# Designing a minibinder for a SpoVG family protein

How can a small protein grip a surface that mixes oily side chains with charged ones? Nonpolar groups favor burial, while charged groups and backbone amides give up water at a cost unless they find new partners. The site considered here, on a SpoVG family protein from Oscillibacter, poses this problem with leucine and aromatic side chains set among lysines and arginines.

Target sequence: MNVMHEQINHLKFGTGTITAQDSSTVTVKFSKEYGSKKFLYPSAFKSYLALCDPSINERMSNELQLIQTLAETERIKRLAEEEKQHTLLEQKAASKKKAPVKKRLLKKSSTEKEETAAK

Starting minibinder, 91 residues: SEEEKAIAEFKKKYSKKKIKKLAKAAKKDAIKELKKKGKAKAGKKKLDEDMYDQLFEELAETFYEYKKDGKKYSYPTMYKKAKEIVIKILS

Computed backbone of the complex, before any changes:
């Protein structure tokens, strides 16, 4: 989202204007007392900076919410993949226990279920 | 919220002073790395107190993400994250 030249409010530094933006930071020029300061983008808009224009601030809030939703979706996807791997491990372990039980069943069961039980 | 609880836990465990010390160490490493890549101007840029506060909050949020996944949030992990953030700032 492009916020170049927008005015922002900061609780400590007051009103400033965005003079530079890249993918990770924005630079804001405040009063002569504070000068220009760099902020992490878009993270700073969570709590440090508010856009003065209400409609642009709403767009920023929506952008932050979308970023959080995408990150949560990716986290859920990763956790589901880890659970799938855990389930495969349990299934493999159950198969090993079942294999020894099958050996005992084959030893005992000569008539049960199948004609091959005569082994 | 669960995020607010995790951030509060992080802030009880780590003071802003302690994290600032970690970030200053990470800054020295970041500057060395950027200079090796031919970005000599990185050493002329400074992190002010407000940037250290932002870094503190970023590390607190990362703690929350690790806690959600049941992962350890070790000192080497925090240091690596701090260095990555400082590289972005100084680039």
């Amino acid at each position: 989202m492009n916020v170049m030249h927008e005015q922002i409010n900061h609780l400590k530094f007051g009103t400033g204007t965005i003079t530079a933006q890249d993918s990770s930071t924005v630079t804001v020029k405040f009063s002569k007392e504070y000068g220009s300061k760099k902020f992490l983008y878009p993270s700073a808009f969570k709590s440090y900076l508010a856009l003065c224009d209400p409609s642009i601030n709403e767009r920023m809030s929506n952008e932050l919410q979308l970023i959080q939703t995408l990150a949560e979706t990716e986290r859920i996807k990763r956790l589901a993949e880890e659970e799938k791997q855990h389930t495969l491990l349990e299934q493999k372990a159950a198969s090993k226990k079942k294999a020894p039980v099958k050996k005992r069943l084959l030893k005992k069961s000569s008539t049960e279920k199948e004609e091959t039980a005569a082994k | 919220s669960e995020e607010e609880k995790a951030i509060a836990e992080f802030k009880k465990k780590y003071s802003k002073k302690k994290i600032k010390k970690l970030a200053k160490a990470a800054k020295k490493d970041a500057i060395k790395e950027l200079k090796k890549k031919g970005k000599a101007k990185a050493g002329k840029k400074k992190l002010d107190e407000d940037m250290y506060d932002q870094l503190f909050e970023e590390l607190a949020e990362t703690f929350y993400e690790y806690k959600k996944d049941g992962k350890k949030y070790s000192y080497p992990t925090m240091y690596k994250k701090a260095k990555e953030i400082v590289i972005k700032i100084l680039s």

All structures and binding outcomes here come from computer modelling, and none has been tested by experiment.

The binder meets the target mainly through helices 4 and 5 and their neighboring loops. Each design makes changes to the template, the best design up to that point, and is compared with it.

## Design 1: D50M/E57M/K68I

Binder Asp50 lies against target Phe13 and forms a salt bridge with target Lys37. Binder Glu57 rests on target Tyr48, while binder Lys68 pairs with target Glu72 and presses against the like-charged target Arg75. What happens when all three helix 4 residues become nonpolar?

Prediction: Binding is greatly reduced, and the model finds no reliable arrangement of the complex. Giving up two salt bridges may contribute, but no single change can be blamed.

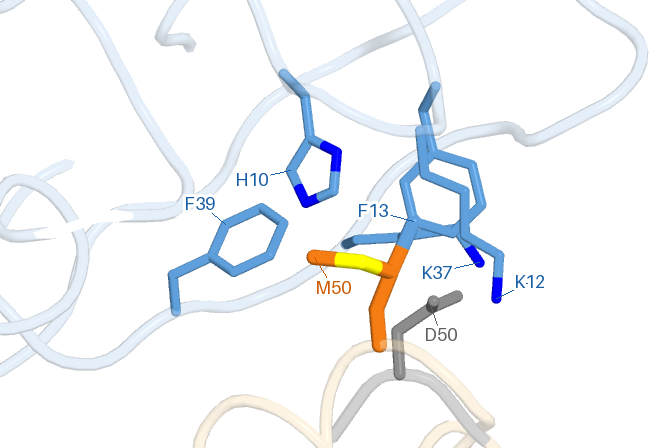
D50M near target Lys12, Phe13, Lys37 and Phe39, with the old side chain gray, the new one orange and target residues blue. Only one of the repeated predictions is pictured each time, with dashes for its possible hydrogen bonds; the discussion ignores those that don't recur across predictions.

## Design 2: D50A/K68R/S91N

Binder Asp50, beside target Phe13 and Lys37, shrinks to alanine. Binder Lys68, beside target Glu72 and Arg75, becomes arginine. The binder's terminal Ser91, which has no lasting contact, becomes asparagine. How does this combination fare?

Prediction: It is a better predicted binder and becomes the template. Ala50 keeps the contact with target Phe13 without the salt bridge, Arg68 only grazes target Glu72, and Asn91 remains unengaged. A methyl group may suit an aromatic neighbor better than a carboxylate does, but the contacts do not clearly explain the gain or assign it to one change.

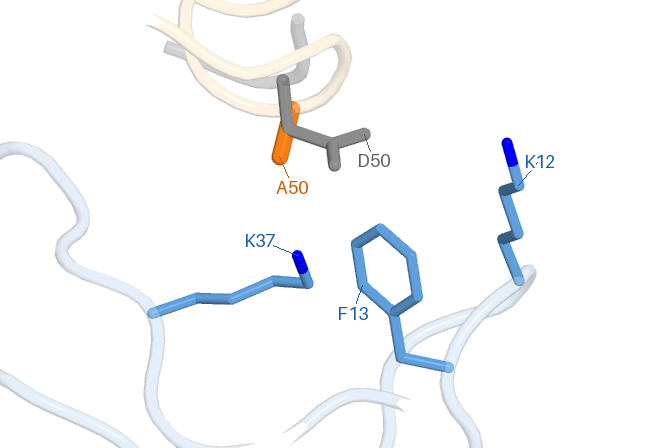
D50A beside target Lys12, Phe13 and Lys37.

## Design 3: Q54Y/E65Y

In helix 4, binder Gln54 hydrogen-bonds to the backbone of target Lys38 and Leu40 and lies against target Phe39 and Tyr48. Binder Glu65 has no regular partner. What do two tyrosines do?

Prediction: The modelled interaction gets much weaker, leaving the binder's placement uncertain. Tyrosine cannot reproduce the paired hydrogen bonds of an amide, which makes position 54 the likelier cause.

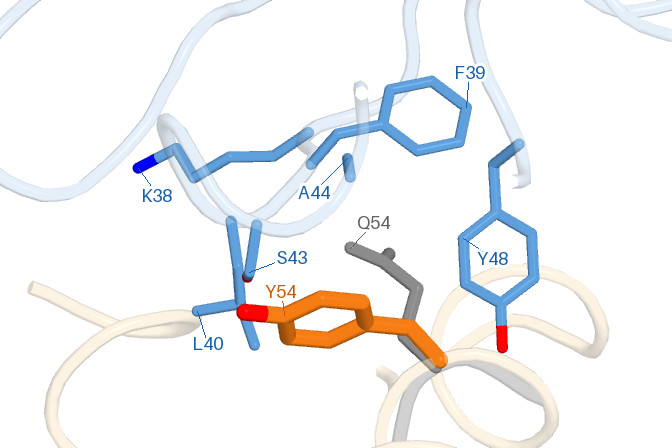
Q54Y overlaid on the template's pose, among target Lys38, Phe39, Leu40 and Tyr48.

## Design 4: E58Y/D69W

Binder Glu58 touches target Leu40 and hydrogen-bonds to target Ser43. Farther along helix 4, binder Asp69 lies against target Arg75 in a salt bridge. Can aromatic rings take their places?

Prediction: This is a far poorer predicted binder, with no dependable docking. The rings may crowd the interface, and tryptophan cannot form the salt bridge; these effects are not separated.

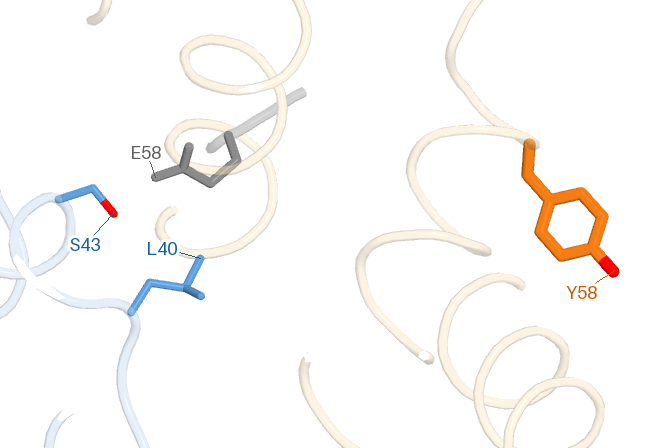
E58Y overlaid on the template's pose, next to target Leu40 and Ser43.

## Design 5: E58I/R68K/K88Q

Binder Glu58 contacts target Leu40 and Ser43, binder Arg68 brushes target Glu72, and binder Lys88, in helix 5, rests on target Ser24. What follows from isoleucine, a restored lysine and glutamine, respectively?

Prediction: The changes are predicted to diminish binding sharply, and no convincing complex forms. Isoleucine cannot hydrogen-bond through its side chain and favors a helix less than glutamate does, but the other changes could matter as much.

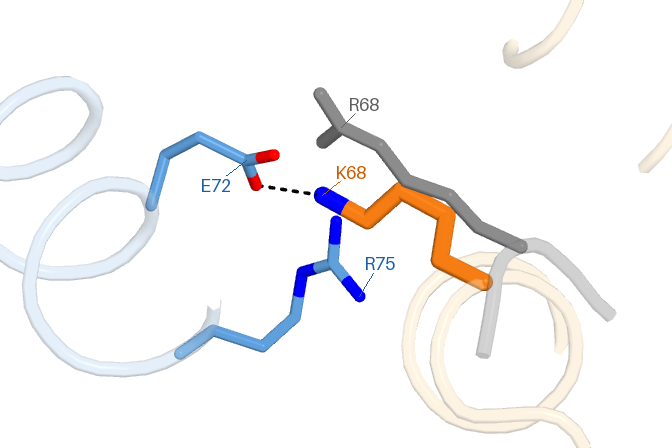
R68K near target Glu72 and Arg75.

## Design 6: D53K/E65R/D69E

Binder Asp53 hydrogen-bonds through its backbone to target Tyr48, binder Glu65 is free, and binder Asp69 pairs with target Arg75. What is the effect of reversing two charges and lengthening the third side chain?

Prediction: Predicted binding falls steeply, and the pose becomes unreliable. Added positive charge may be repelled by this basic surface, so the result says little about Glu69 alone.

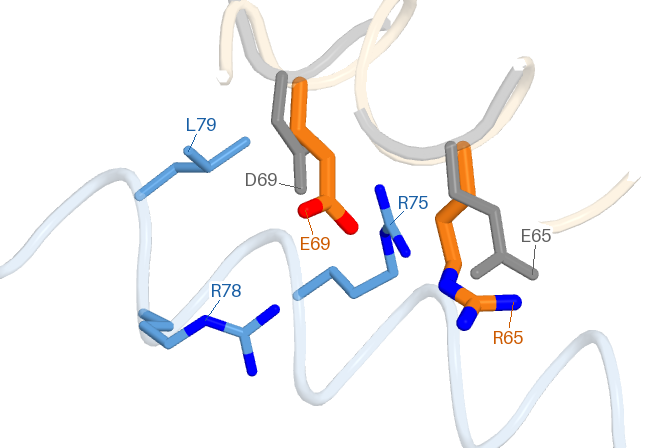
D69E and E65R overlaid on the template's pose, near target Arg75, Arg78 and Leu79.

## Design 7: D53K/D69I

Binder Asp53, whose backbone bonds to target Tyr48, again becomes lysine. Binder Asp69, the partner of target Arg75, becomes isoleucine. How does the pair behave with binder Glu65 left intact?

Prediction: The design is a much poorer predicted binder and cannot be placed with confidence. Isoleucine offers target Arg75 no countercharge, although D53K, shared with Design 6, could account for both results.

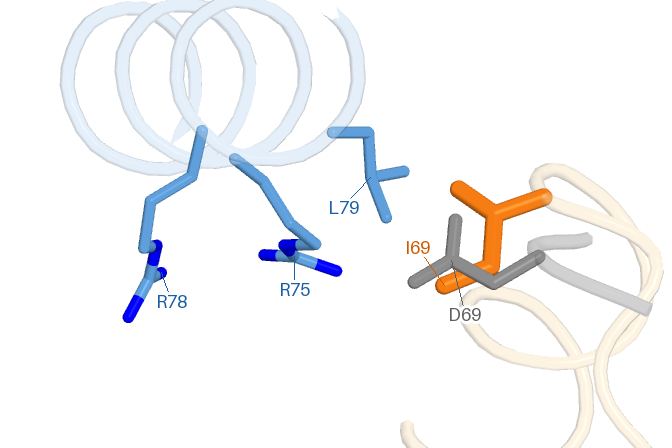
D69I near target Arg75, Arg78 and Leu79.

## Design 8: Q54R/D69G

Binder Gln54 bonds to the backbone of target Lys38 and Leu40, and binder Asp69 pairs with target Arg75. What if they become arginine and glycine?

Prediction: Modelled binding is greatly reduced, with no trustworthy pose. Arginine's side chain donates hydrogen bonds but cannot also accept them as glutamine's does. Glycine removes a salt bridge and may loosen helix 4. Either could be responsible.

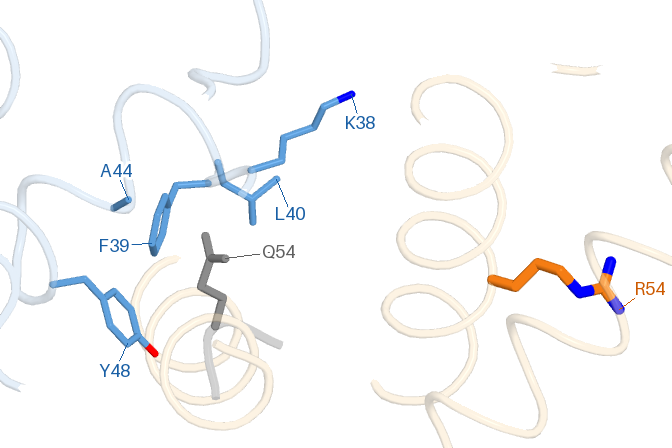
Q54R overlaid on the template's pose, among target Lys38, Phe39, Leu40 and Tyr48.

## Design 9: D48F/R68M/K88R

Binder Asp48, in a loop, forms a salt bridge with target Lys37. Binder Arg68 lightly touches target Glu72, and binder Lys88 meets target Ser24. How do phenylalanine, methionine and arginine serve in these positions?

Prediction: The modelled interaction gets far weaker, and the binder has no well-defined position. Losing the loop's salt bridge is one plausible cause among several.

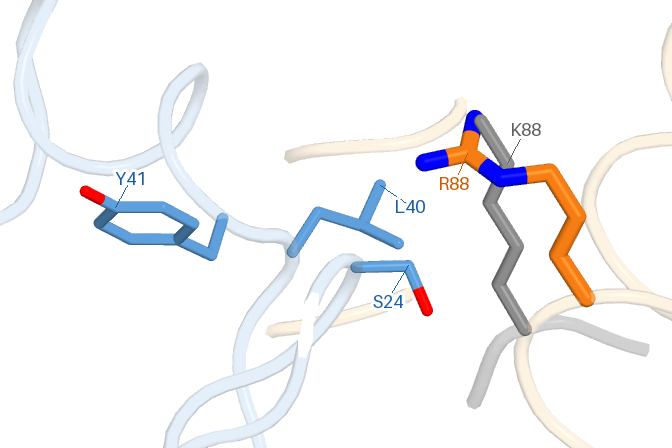
K88R near target Ser24, Leu40 and Tyr41.

## Design 10: K45Y/D48E

Binder Lys45 sits near the like-charged target Lys38, and binder Asp48, in the same loop, pairs with target Lys37. What comes of removing the first charge and extending the second?

Prediction: Predicted binding is much reduced, and no reliable complex emerges. Charge alone does not explain this, since a repulsion goes and the acid stays. The loop's shape or the acid's reach may matter.

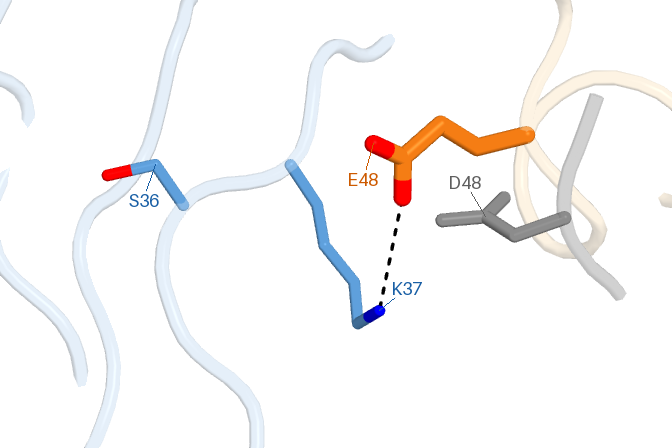
D48E beside target Ser36 and Lys37.

## Design 11: M51I

Binder Met51, in helix 4, lies against target Lys38. Does a branched side chain of similar size behave differently?

Prediction: The change is predicted to diminish binding. Ile51 only skims target Lys38 and Phe39. Binder Asp48 now leans on target Lys37, but binder Gln54 loses its hydrogen bond to the backbone of target Lys38. The shorter, stiffer side chain probably shifts how the helix sits.

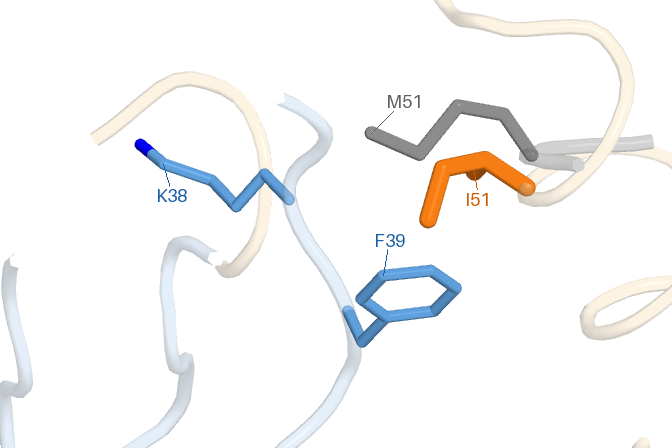
M51I beside target Lys38 and Phe39.

## Design 12: I85M

Binder Ile85, in helix 5, contacts target Leu40. What does a longer, more flexible side chain do here?

Prediction: The modelled interaction gets weaker. Met85 still meets target Leu40, while binder Ala50 gains contact with target Phe39. Binder Gln54 picks up target Leu40 and a hydrogen bond to target Ser43, but loses its bond to the backbone of target Lys38. As in Design 11, the loss of that bond may outweigh the new contacts.

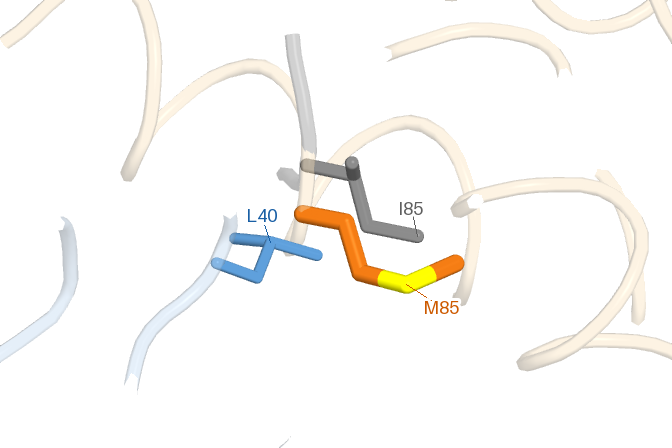
I85M against target Leu40.

## Design 13: E58Q

Binder Glu58 lies on target Leu40 and hydrogen-bonds to target Ser43. What happens when it keeps its shape but loses its charge?

Prediction: Predicted binding is improved, and this design becomes the template. Gln58 stays on target Leu40, though the bond to target Ser43 is absent in this model. A neutral amide probably costs less to bury against leucine than a carboxylate. Designs 4 and 5 caution that not every neutral residue need suit.

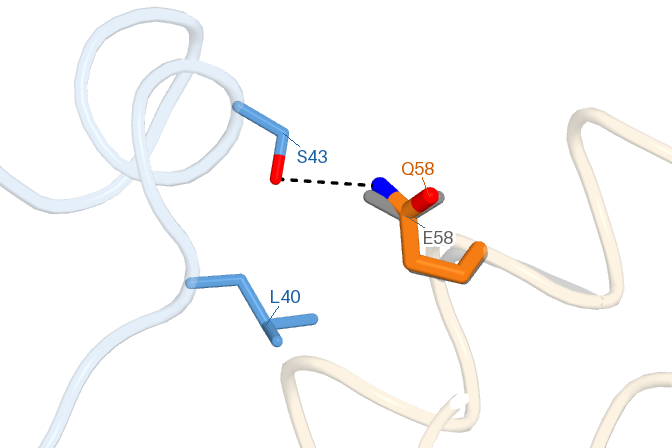
E58Q beside target Leu40 and Ser43, with the previous binder overlaid on the new pose.

## Design 14: M51P/R68Q

In this template, binder Met51 touches target Lys38 and Phe39, and binder Arg68 lies against target Arg75 despite their like charges. How do proline and glutamine compare?

Prediction: The result is a far poorer predicted binder with no credible pose. Proline lacks methionine's reach and may distort helix 4, although an effect of R68Q cannot be excluded.

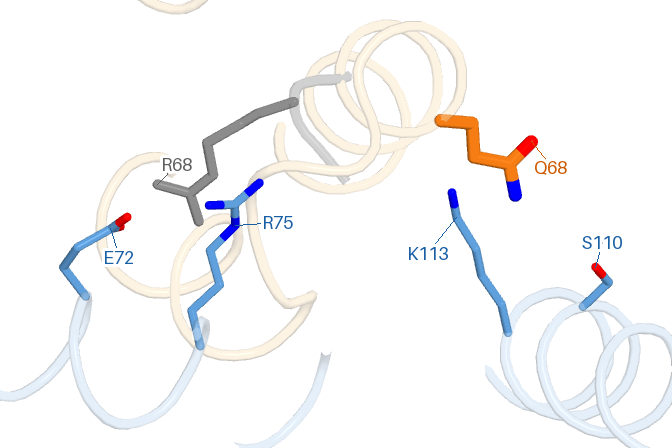
R68Q overlaid on the template's pose, near target Glu72 and Arg75.

## Design 15: I85V/I89L

Binder Ile85 and Ile89, both in helix 5, contact target Leu40, and the backbone of Ile89 hydrogen-bonds to target Lys38. What follows from trimming one and moving the branch of the other?

Prediction: The pair is predicted to boost binding and is carried into the template. Val85 and Leu89 both touch target Leu40, now joined by binder Lys88. The backbone bond to target Lys38 passes from binder position 89 to Asn91. Helix 5 may settle more snugly, consistent with the poorer result for the longer Met85, but the credit belongs to the pair.

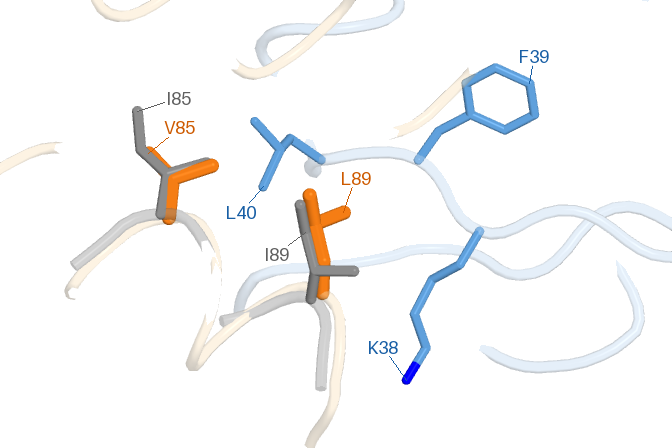
I89L and I85V beside target Lys38, Phe39 and Leu40.

## Design 16: E61A

Binder Glu61, in helix 4, forms a salt bridge with target Lys46. What is the effect of cutting it back to alanine?

Prediction: Predicted binding is essentially unchanged, and the template keeps Glu61. Ala61 makes no persistent contact. The salt bridge may do little more than repay the cost of drawing its charges out of water.

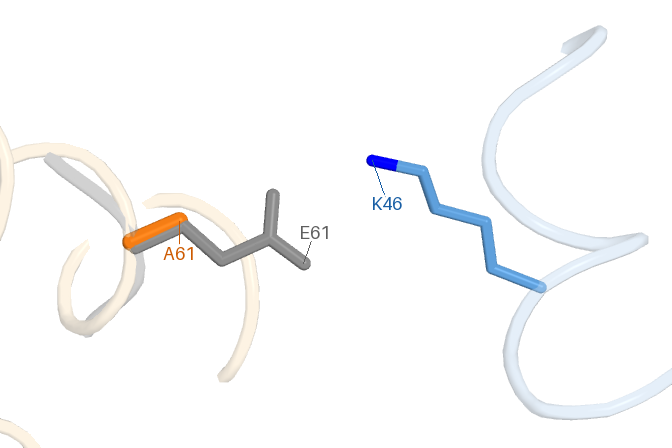
E61A opposite target Lys46.

## Design 17: Q54A

Binder Gln54 bonds to the backbone of target Lys38 and Leu40 and nestles against target Phe39, Leu40 and Tyr48. What does alanine do here?

Prediction: The modelled interaction gets much weaker. Ala54 loses the hydrogen bonds and makes only faint contact with target Leu40 and Tyr48. This single change isolates the importance of Gln54. Since designs with the larger tyrosine and arginine also fare badly, the amide's bonding and fit probably matter more than bulk.

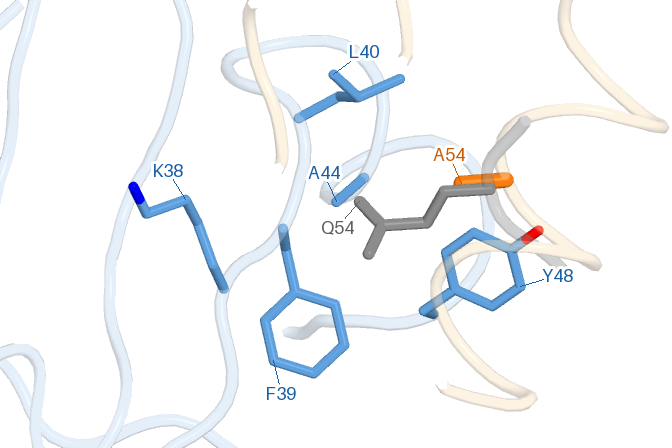
Q54A among target Lys38, Phe39, Leu40 and Tyr48.

## The best design

Design 15, carrying D50A/E58Q/K68R/I85V/I89L/S91N, is the best overall and a far better predicted binder than the starting sequence. Its interface is modelled with confidence. In it, binder Gln58 hydrogen-bonds to target Ser43, binder Glu57 bonds to target Ser47 and Tyr48, and binder Asp69 pairs with target Arg75 and Arg78.

Final sequence: SEEEKAIAEFKKKYSKKKIKKLAKAAKKDAIKELKKKGKAKAGKKKLDEAMYDQLFEQLAETFYEYKRDGKKYSYPTMYKKAKEVVIKLLN

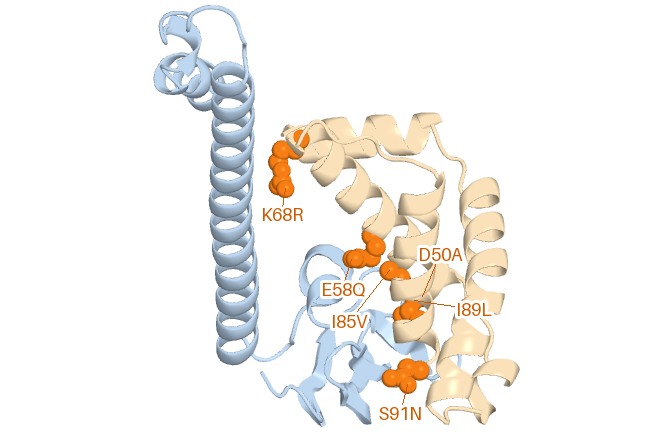
The final complex, with the target pale blue, the binder pale orange and side chains that differ from the start as orange spheres.

## What this target wants from a binder

The predictions favor an interface centered on the target strand from Lys38 to Leu40, together with target Tyr48. Binder position 54 is the clearest anchor, calling for glutamine to pair with the strand's backbone. Around target Leu40, they favor a neutral amide at binder position 58 and compact aliphatic residues, valine with leucine, at 85 and 89. Methionine is preferred to isoleucine at binder position 51, and alanine at 50 is compatible with target Phe13.

At the edges, the evidence leans toward keeping binder Asp48 opposite target Lys37, Asp69 opposite target Arg75 and Arg78, and Arg68 beside Asp69, though these positions are only altered in combinations. The salt bridge from binder Glu61 appears dispensable.

The predictions argue against replacing binder Gln54 or unsettling its backbone bonds through nearby changes, and against a longer side chain at binder position 85. Less certainly, they disfavor aromatic rings, proline or extra positive charge on the contact face of helix 4.